Substitutions in a helical minibinder directed at ORF060

The binder covers a largely helical surface of ORF060, from Bacilli, where leucine, isoleucine, methionine and phenylalanine side chains lie among serines and charged residues. All structures and binding outcomes described here are computational predictions, and none has been measured.

Target sequence, possibly one domain of the protein: MDTNKLKSKLVYNKIDPSTLLDSLKEKGINISKSSYYKRMRGEVEFSLSEIRSIADILELTPEEIMDIFFN

Starting 78-residue minibinder: MNEEELRRLARALAARVDEAALERFLDSLEPQLRRLERRAARDPGVREIIAQIRQIYGVAFWVLASMRERRRRRRRRQ

Computed backbone of the complex, before any changes:
Amino acid sequence: MDTNKLKSKLVYNKIDPSTLLDSLKEKGINISKSSYYKRMRGEVEFSLSEIRSIADILELTPEEIMDIFFN
Amino acid sequence: MNEEELRRLARALAARVDEAALERFLDSLEPQLRRLERRAARDPGVREIIAQIRQIYGVAFWVLASMRERRRRRRRRQ
């Protein structure tokens, strides 16, 4: 996973962590802020369901999905 | 399975499978991956299988995302 590309996409869309976590919660995915930061530091992998939901929230293109999560 | 074979599978899936069936396929892989991850500490060979499953998932999800992108572009209002 390329966390720098994910961070860049979040910054570009002006989405802070609280907004992302709220959007994930609406999709049934509950991640604490500390767990989110562990994932962003590369300490824990995002689950596949988390990846799919993030891709939907950010409206990632197929190329962005591969570049960020499946490189 | 190599990357070339995975891409060929993705194209075949896109031509033959509806979006819901592809979603069910993706949903079916996650519990199997989690089971293998729990075993990985005691069986190094499982790590290669995990990597292969993640590659299959990524290609299949690429196909799903492509279908969704195409549908969004031609969506009709109700």

On binder helix 2, Glu30 hydrogen-bonds to the backbone of target Leu48 and Ser49, and Asp27 forms a salt bridge with target Arg52. On helix 3, Arg54 pairs with target Glu45, while Tyr57, Phe61 and Trp62 cover mostly nonpolar surface. Each step alters the baseline, the best design so far. All substitutions are in the binder, and target residues are marked as such.

Step 1 combines p.Glu30Arg, p.Leu33Gln, p.Glu37Ala and p.Arg72Asp, and predicted affinity decreases sharply. No reliable complex emerges, so the starting design remains the baseline. Arginine cannot accept backbone hydrogen bonds as Glu30 can, and glutamine is a more polar neighbour for target Leu48 than Leu33, so either change could contribute.

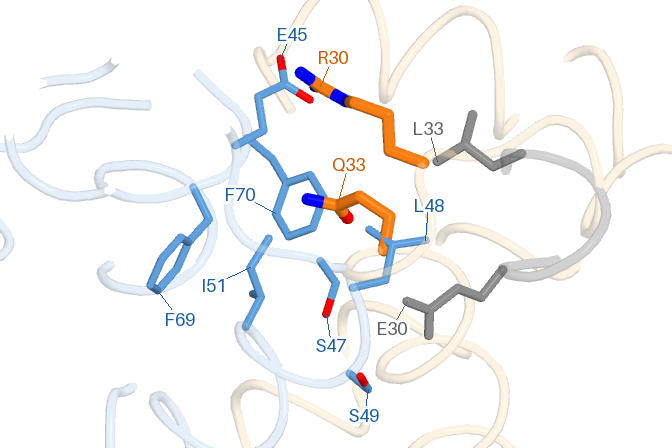
Substitutions p.Glu30Arg and p.Leu33Gln are overlaid on the baseline pose near target Leu48 and Ser49, with old side chains gray, new ones orange and target residues blue. The close-ups each come from a single predicted structure, whose polar contacts are dashed; the text follows the consensus of the predictions, so the two can differ.

Step 2, comprising p.Glu23Lys, p.Glu37Asp, p.Tyr57Gln and p.Ala65Gln, is predicted to impair binding severely. The variant cannot be placed with confidence and is dropped. It may miss the Tyr57 ring, which rests against target Leu48, Arg52 and Phe70, or lack room for glutamine where Ala65 meets target Pro62.

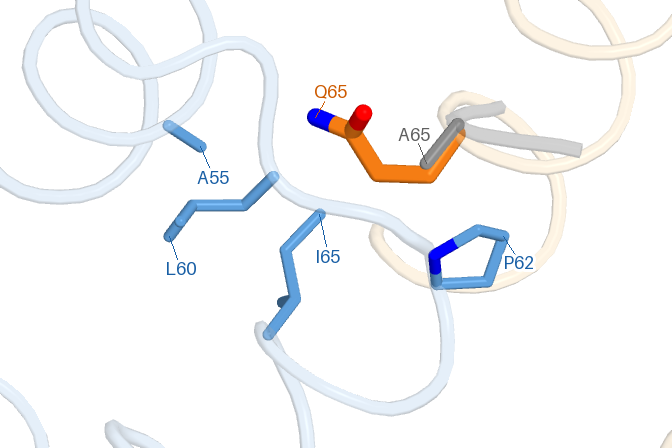
Substitution p.Ala65Gln is overlaid on the baseline pose near target Ala55, Leu60, Pro62 and Ile65.

With p.Glu30Ala and p.Glu37Val in step 3, the design is far less likely to bind, by the model, and is set aside without a dependable pose. Removing Glu37 should ease repulsion from target Glu45, so the loss of the Glu30 hydrogen bonds is the likelier cause, although it is not isolated.

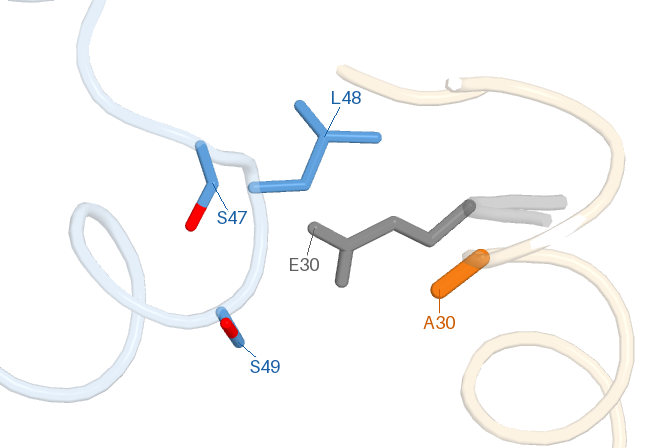
Substitution p.Glu30Ala is overlaid on the baseline pose beside target Ser47, Leu48 and Ser49.

Step 4 introduces p.Leu26Phe, p.Glu30Phe and p.Tyr57Arg, and predicted affinity decreases greatly. The binding geometry becomes uncertain, and the baseline stands. Phenylalanine cannot reproduce the Glu30 hydrogen bonds and adds bulk where Leu26 meets target Arg52, while Arg57 would bring a like charge toward that same arginine.

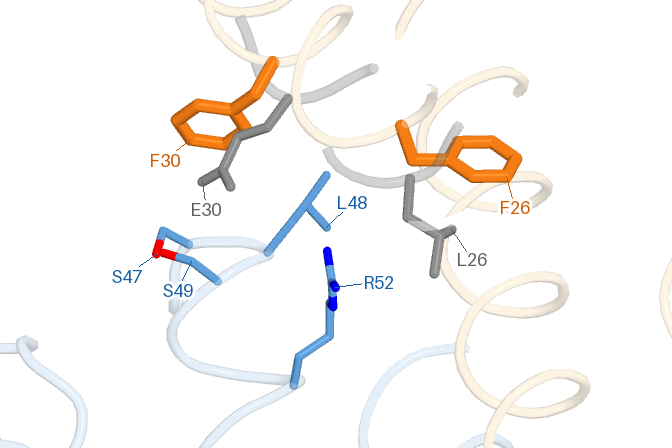
Substitutions p.Glu30Phe and p.Leu26Phe are overlaid on the baseline pose near target Leu48, Ser49 and Arg52.

In step 5, p.Glu37Thr and p.Glu69Thr are predicted to impair binding and are not kept. Thr37 sheds the like-charge approach to target Glu45 but gains no stable contact, and Thr69 only grazes target Pro62, much as Glu69 does. These contacts do not explain the decline; threonine's low helix propensity might.

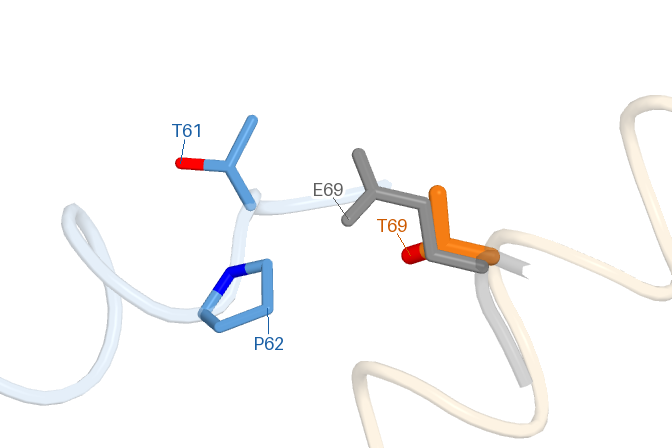
Substitution p.Glu69Thr is shown beside target Thr61 and Pro62.

Step 6 pairs p.Arg54Lys with p.Glu69Lys, making binding far less likely in the model. The variant lacks a trustworthy pose and is discarded. Arg54 forms a salt bridge with target Glu45, whereas Glu69 is peripheral. Since lysine preserves the charge at 54, arginine's reach or hydrogen-bonding geometry may matter.

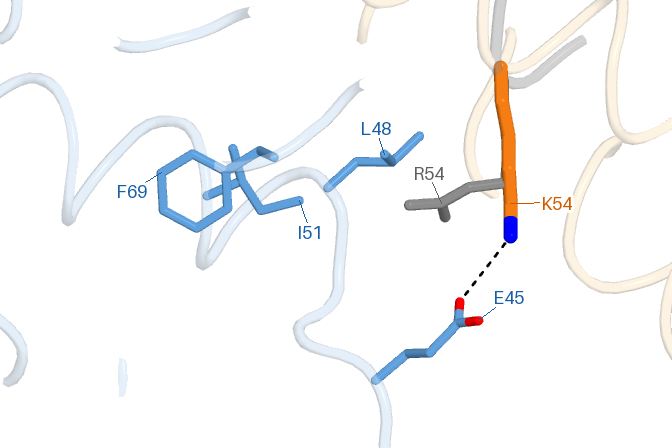
Substitution p.Arg54Lys is shown with target Glu45, Leu48, Ile51 and Phe69.

Step 7 introduces p.Glu23Leu and p.Leu36Val, and predicted affinity increases, giving a new baseline. Position 23 only brushes target Arg52 before and after, position 36 has no stable target contact, and Leu26 loosens against target Arg52. The contacts offer no clear reason for the gain.

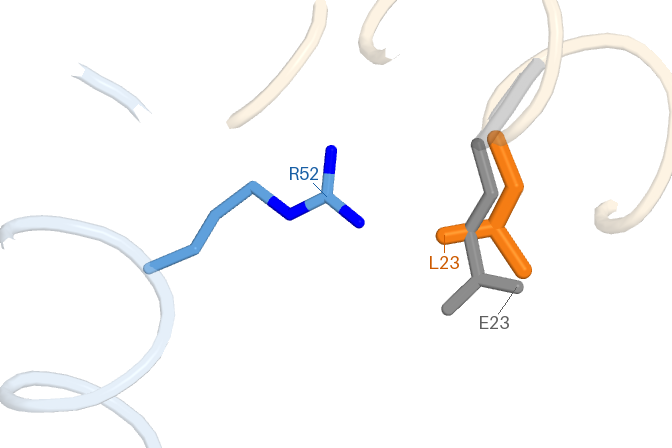
Substitution p.Glu23Leu is shown near target Arg52.

In step 8, p.Tyr57His and p.Ser66Glu are predicted to impair binding severely. No convincing complex forms, and the baseline is unchanged. There, Tyr57 lies against target Leu48 and Phe70 and hydrogen-bonds to target Arg52, while Ser66 scarcely reaches target Pro62. The smaller, more polar histidine plausibly fills the tyrosine's site poorly.

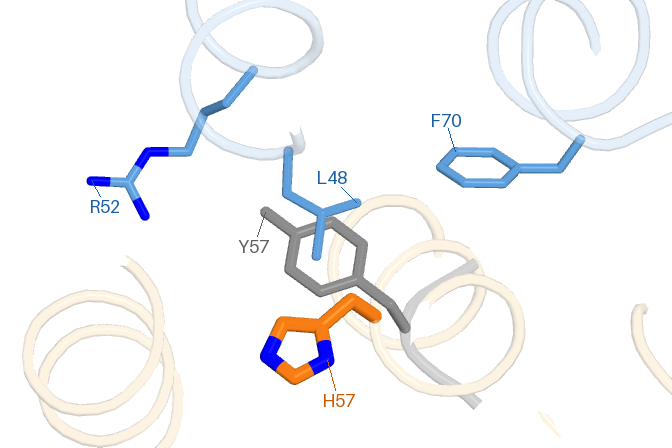
Substitution p.Tyr57His is shown among target Leu48, Arg52 and Phe70.

Step 9 combines p.Glu3Tyr, p.Asp27Asn and p.Glu30Ala, with a large decrease in predicted affinity. The pose is unresolved, and none is retained. Asparagine lacks the charge that pairs Asp27 with target Arg52, and alanine lacks the carboxylate that links Glu30 to target Ser47, Leu48 and Ser49. These losses probably outweigh any relief of repulsion between Glu3 and target Asp67.

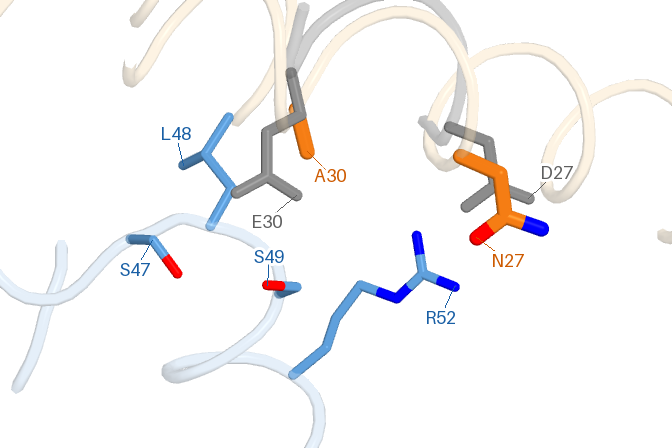
Substitutions p.Glu30Ala and p.Asp27Asn are overlaid on the baseline pose near target Ser47, Leu48, Ser49 and Arg52.

After p.Leu26Arg and p.Gly58Val in step 10, the design is much less likely to bind, by the model, and is dropped with its placement uncertain. Arg26 could repel the nearby target Arg52. Gly58 sits just within reach of target Met66 and Phe70, where a branched side chain may not fit.

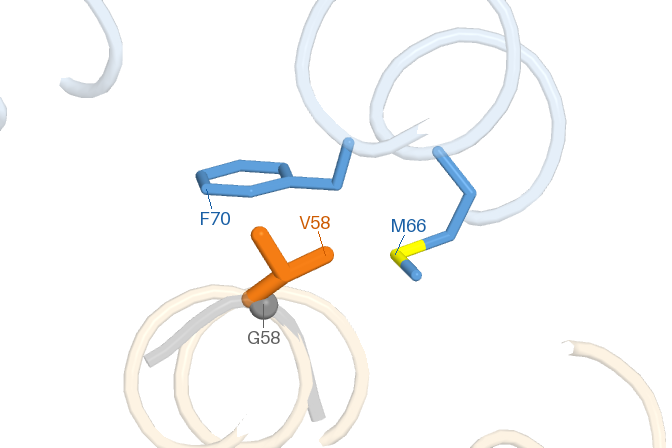
Substitution p.Gly58Val is overlaid on the baseline pose beside target Met66 and Phe70.

Step 11, with p.Leu23Gln and p.Asp27Pro, is predicted to impair binding greatly. It yields no reliable pose, and the baseline holds. Leu23 has only marginal contact with target Arg52, but proline removes the Asp27 salt bridge to that residue and probably distorts helix 2.

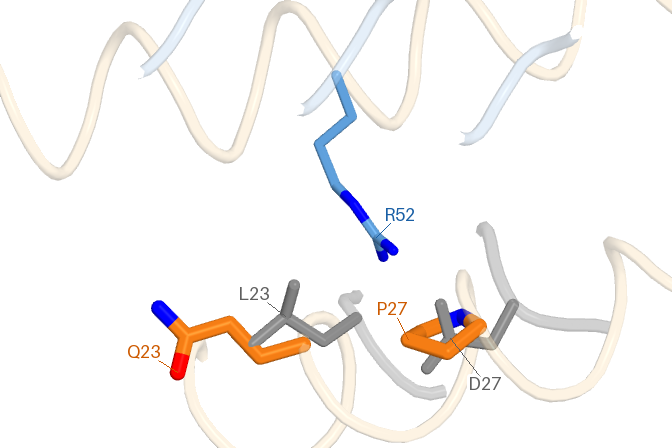
Substitutions p.Asp27Pro and p.Leu23Gln are shown near target Arg52.

Step 12 brings together p.Glu30Tyr, p.Arg54Ile, p.Phe61Leu and p.Ser66Val, and predicted affinity decreases steeply. The variant has no well-defined placement and is not kept. It gives up both the Glu30 carboxylate and the Arg54 charge, and shrinks the side chain facing target Arg52, Ala55 and Ile65. The individual effects cannot be separated.

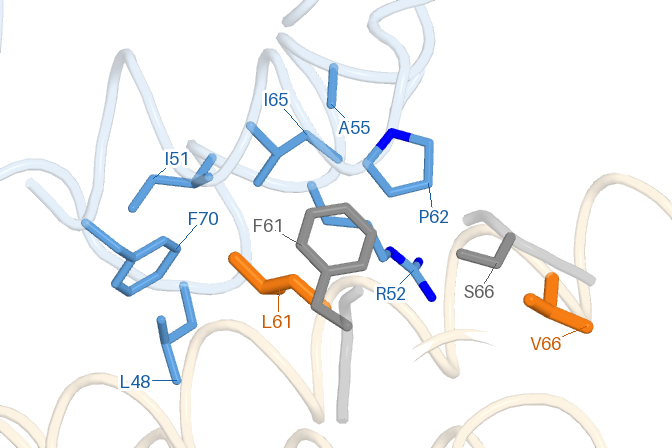
Substitutions p.Phe61Leu and p.Ser66Val are shown with target Arg52, Ala55, Pro62 and Ile65.

In step 13, p.Ala12Arg, p.Ala20Pro, p.Trp62Val and p.Glu69Arg are predicted to improve binding, and all enter the baseline. Trp62 lies against target Pro62 and Met66, whereas the compact Val62 meets target Ile65 and Met66. Arg69 turns a like-charge approach to target Glu63 into a salt bridge. Either change could help, as could indirect effects from positions 12 and 20, which make no lasting target contact.

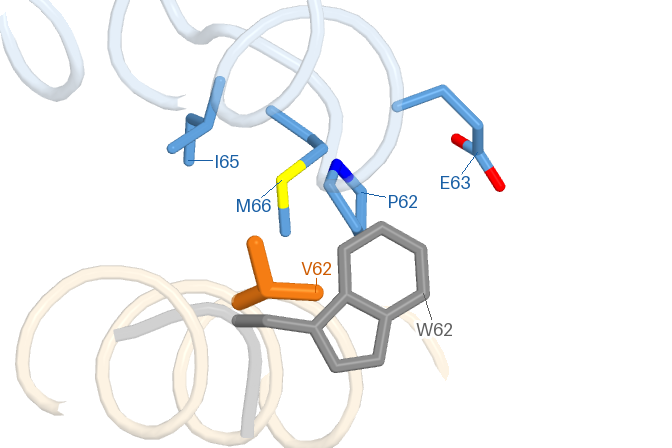
Substitution p.Trp62Val is shown with target Pro62, Glu63, Ile65 and Met66.

With p.Arg7Thr, p.Phe61Leu and p.Ser66Glu in step 14, the design is more likely to bind, by the model, and becomes the baseline. Leu61 keeps contact with target Arg52 and Ile65 but not target Ala55, while Thr7 and Glu66 only skim the surface. Arg54 gains a hydrogen bond to the backbone of target Phe69, and Glu3 settles against target Glu63. These gains may offset the lost Arg69 salt bridge and looser contact with target Pro62. The presence of Glu66 and Leu61 here suggests that their companion substitutions drive the declines in steps 8 and 12.

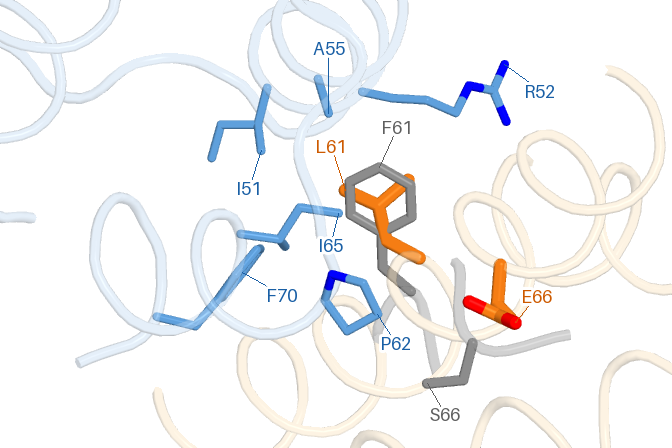
Substitutions p.Phe61Leu and p.Ser66Glu are shown with target Arg52, Ala55, Pro62 and Ile65.

Step 15 pairs p.Leu6Glu with p.Ala65Arg, and predicted affinity decreases, leaving the baseline in place. Unlike alanine, Arg65 forms a salt bridge with target Asp56 and hydrogen-bonds to the backbone of target Ala55 and Leu60. However, Arg68 loses its own bridge to target Asp56, Leu64 leaves target Arg52, and Glu6 lacks the nonpolar contact of Leu6 with target Met66. The new polar contacts apparently fail to repay these losses.

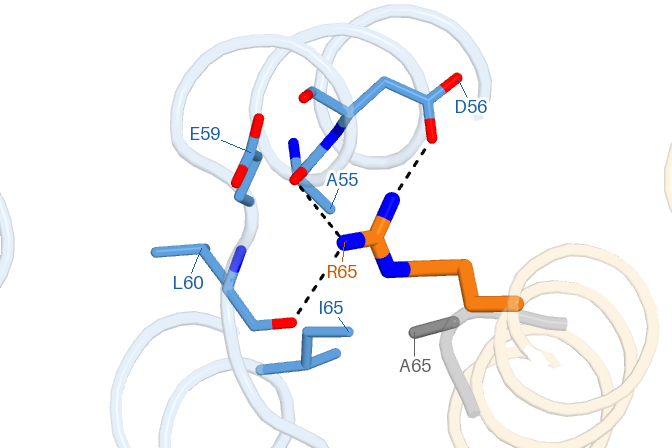
Substitution p.Ala65Arg is shown with target Ala55, Asp56, Glu59 and Leu60.

In step 16, p.Glu3Ser and p.Ile56Thr are predicted to improve binding and are retained. Ser3 gives up most of the contact with target Glu63 but removes a negative charge near target Asp67, which may account for the gain. Position 56 has no persistent target contact in either form.

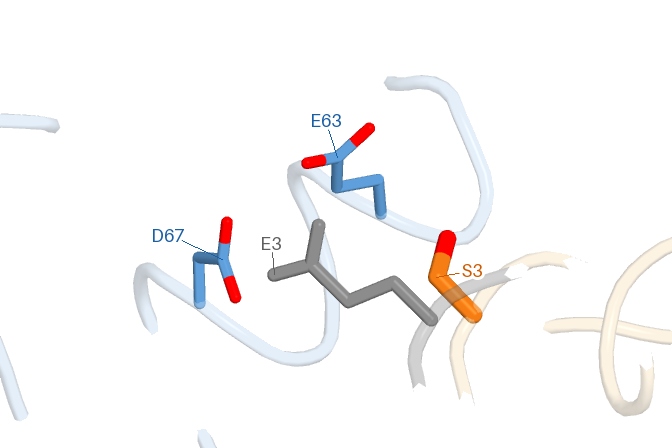
Substitution p.Glu3Ser is shown near target Glu63 and Asp67.

The step 16 design is the best overall, carrying the substitutions of steps 7, 13, 14 and 16. Its interface is modelled with confidence, and it is predicted to bind far better than the start.

Final sequence: MNSEELTRLARRLAARVDEPALLRFLDSLEPQLRRVERRAARDPGVREIIAQIRQTYGVALVVLAEMRRRRRRRRRRQ

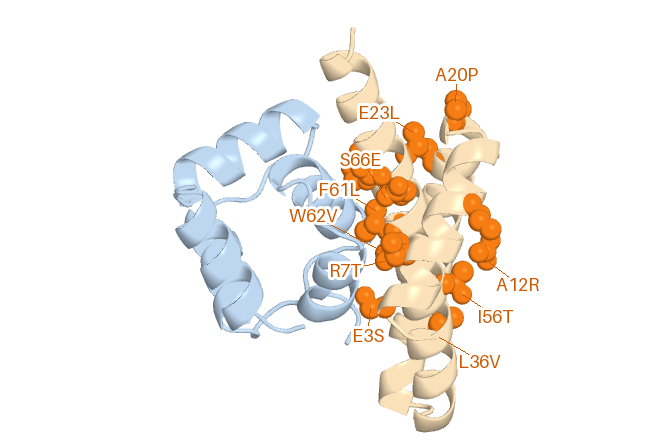
The final complex is shown with the target pale blue, the binder pale orange and side chains that differ from the start as orange spheres.

The predictions favor a binder with Glu30 hydrogen-bonded to target Leu48 and Ser49, Asp27 paired with target Arg52, and Arg54 reaching target Glu45 and the backbone of target Phe69. They favor tyrosine at 57 against target Leu48 and Phe70, supported by aliphatic side chains: Leu33 on target Leu48, Leu61 and Val62 on target Ile65, and Leu6 on target Met66. At the acidic edge, Arg68 and Arg72 pair with target Asp56 and Glu59, and a small neutral residue appears to suit position 3.

Every variant that replaces Asp27, Glu30, Arg54 or Tyr57 is predicted to bind far worse. Positive charge at 26 together with bulk at 58 is also disfavored, as are the variants with long side chains at 65. Because each step changes several residues, these preferences for individual positions remain inferences.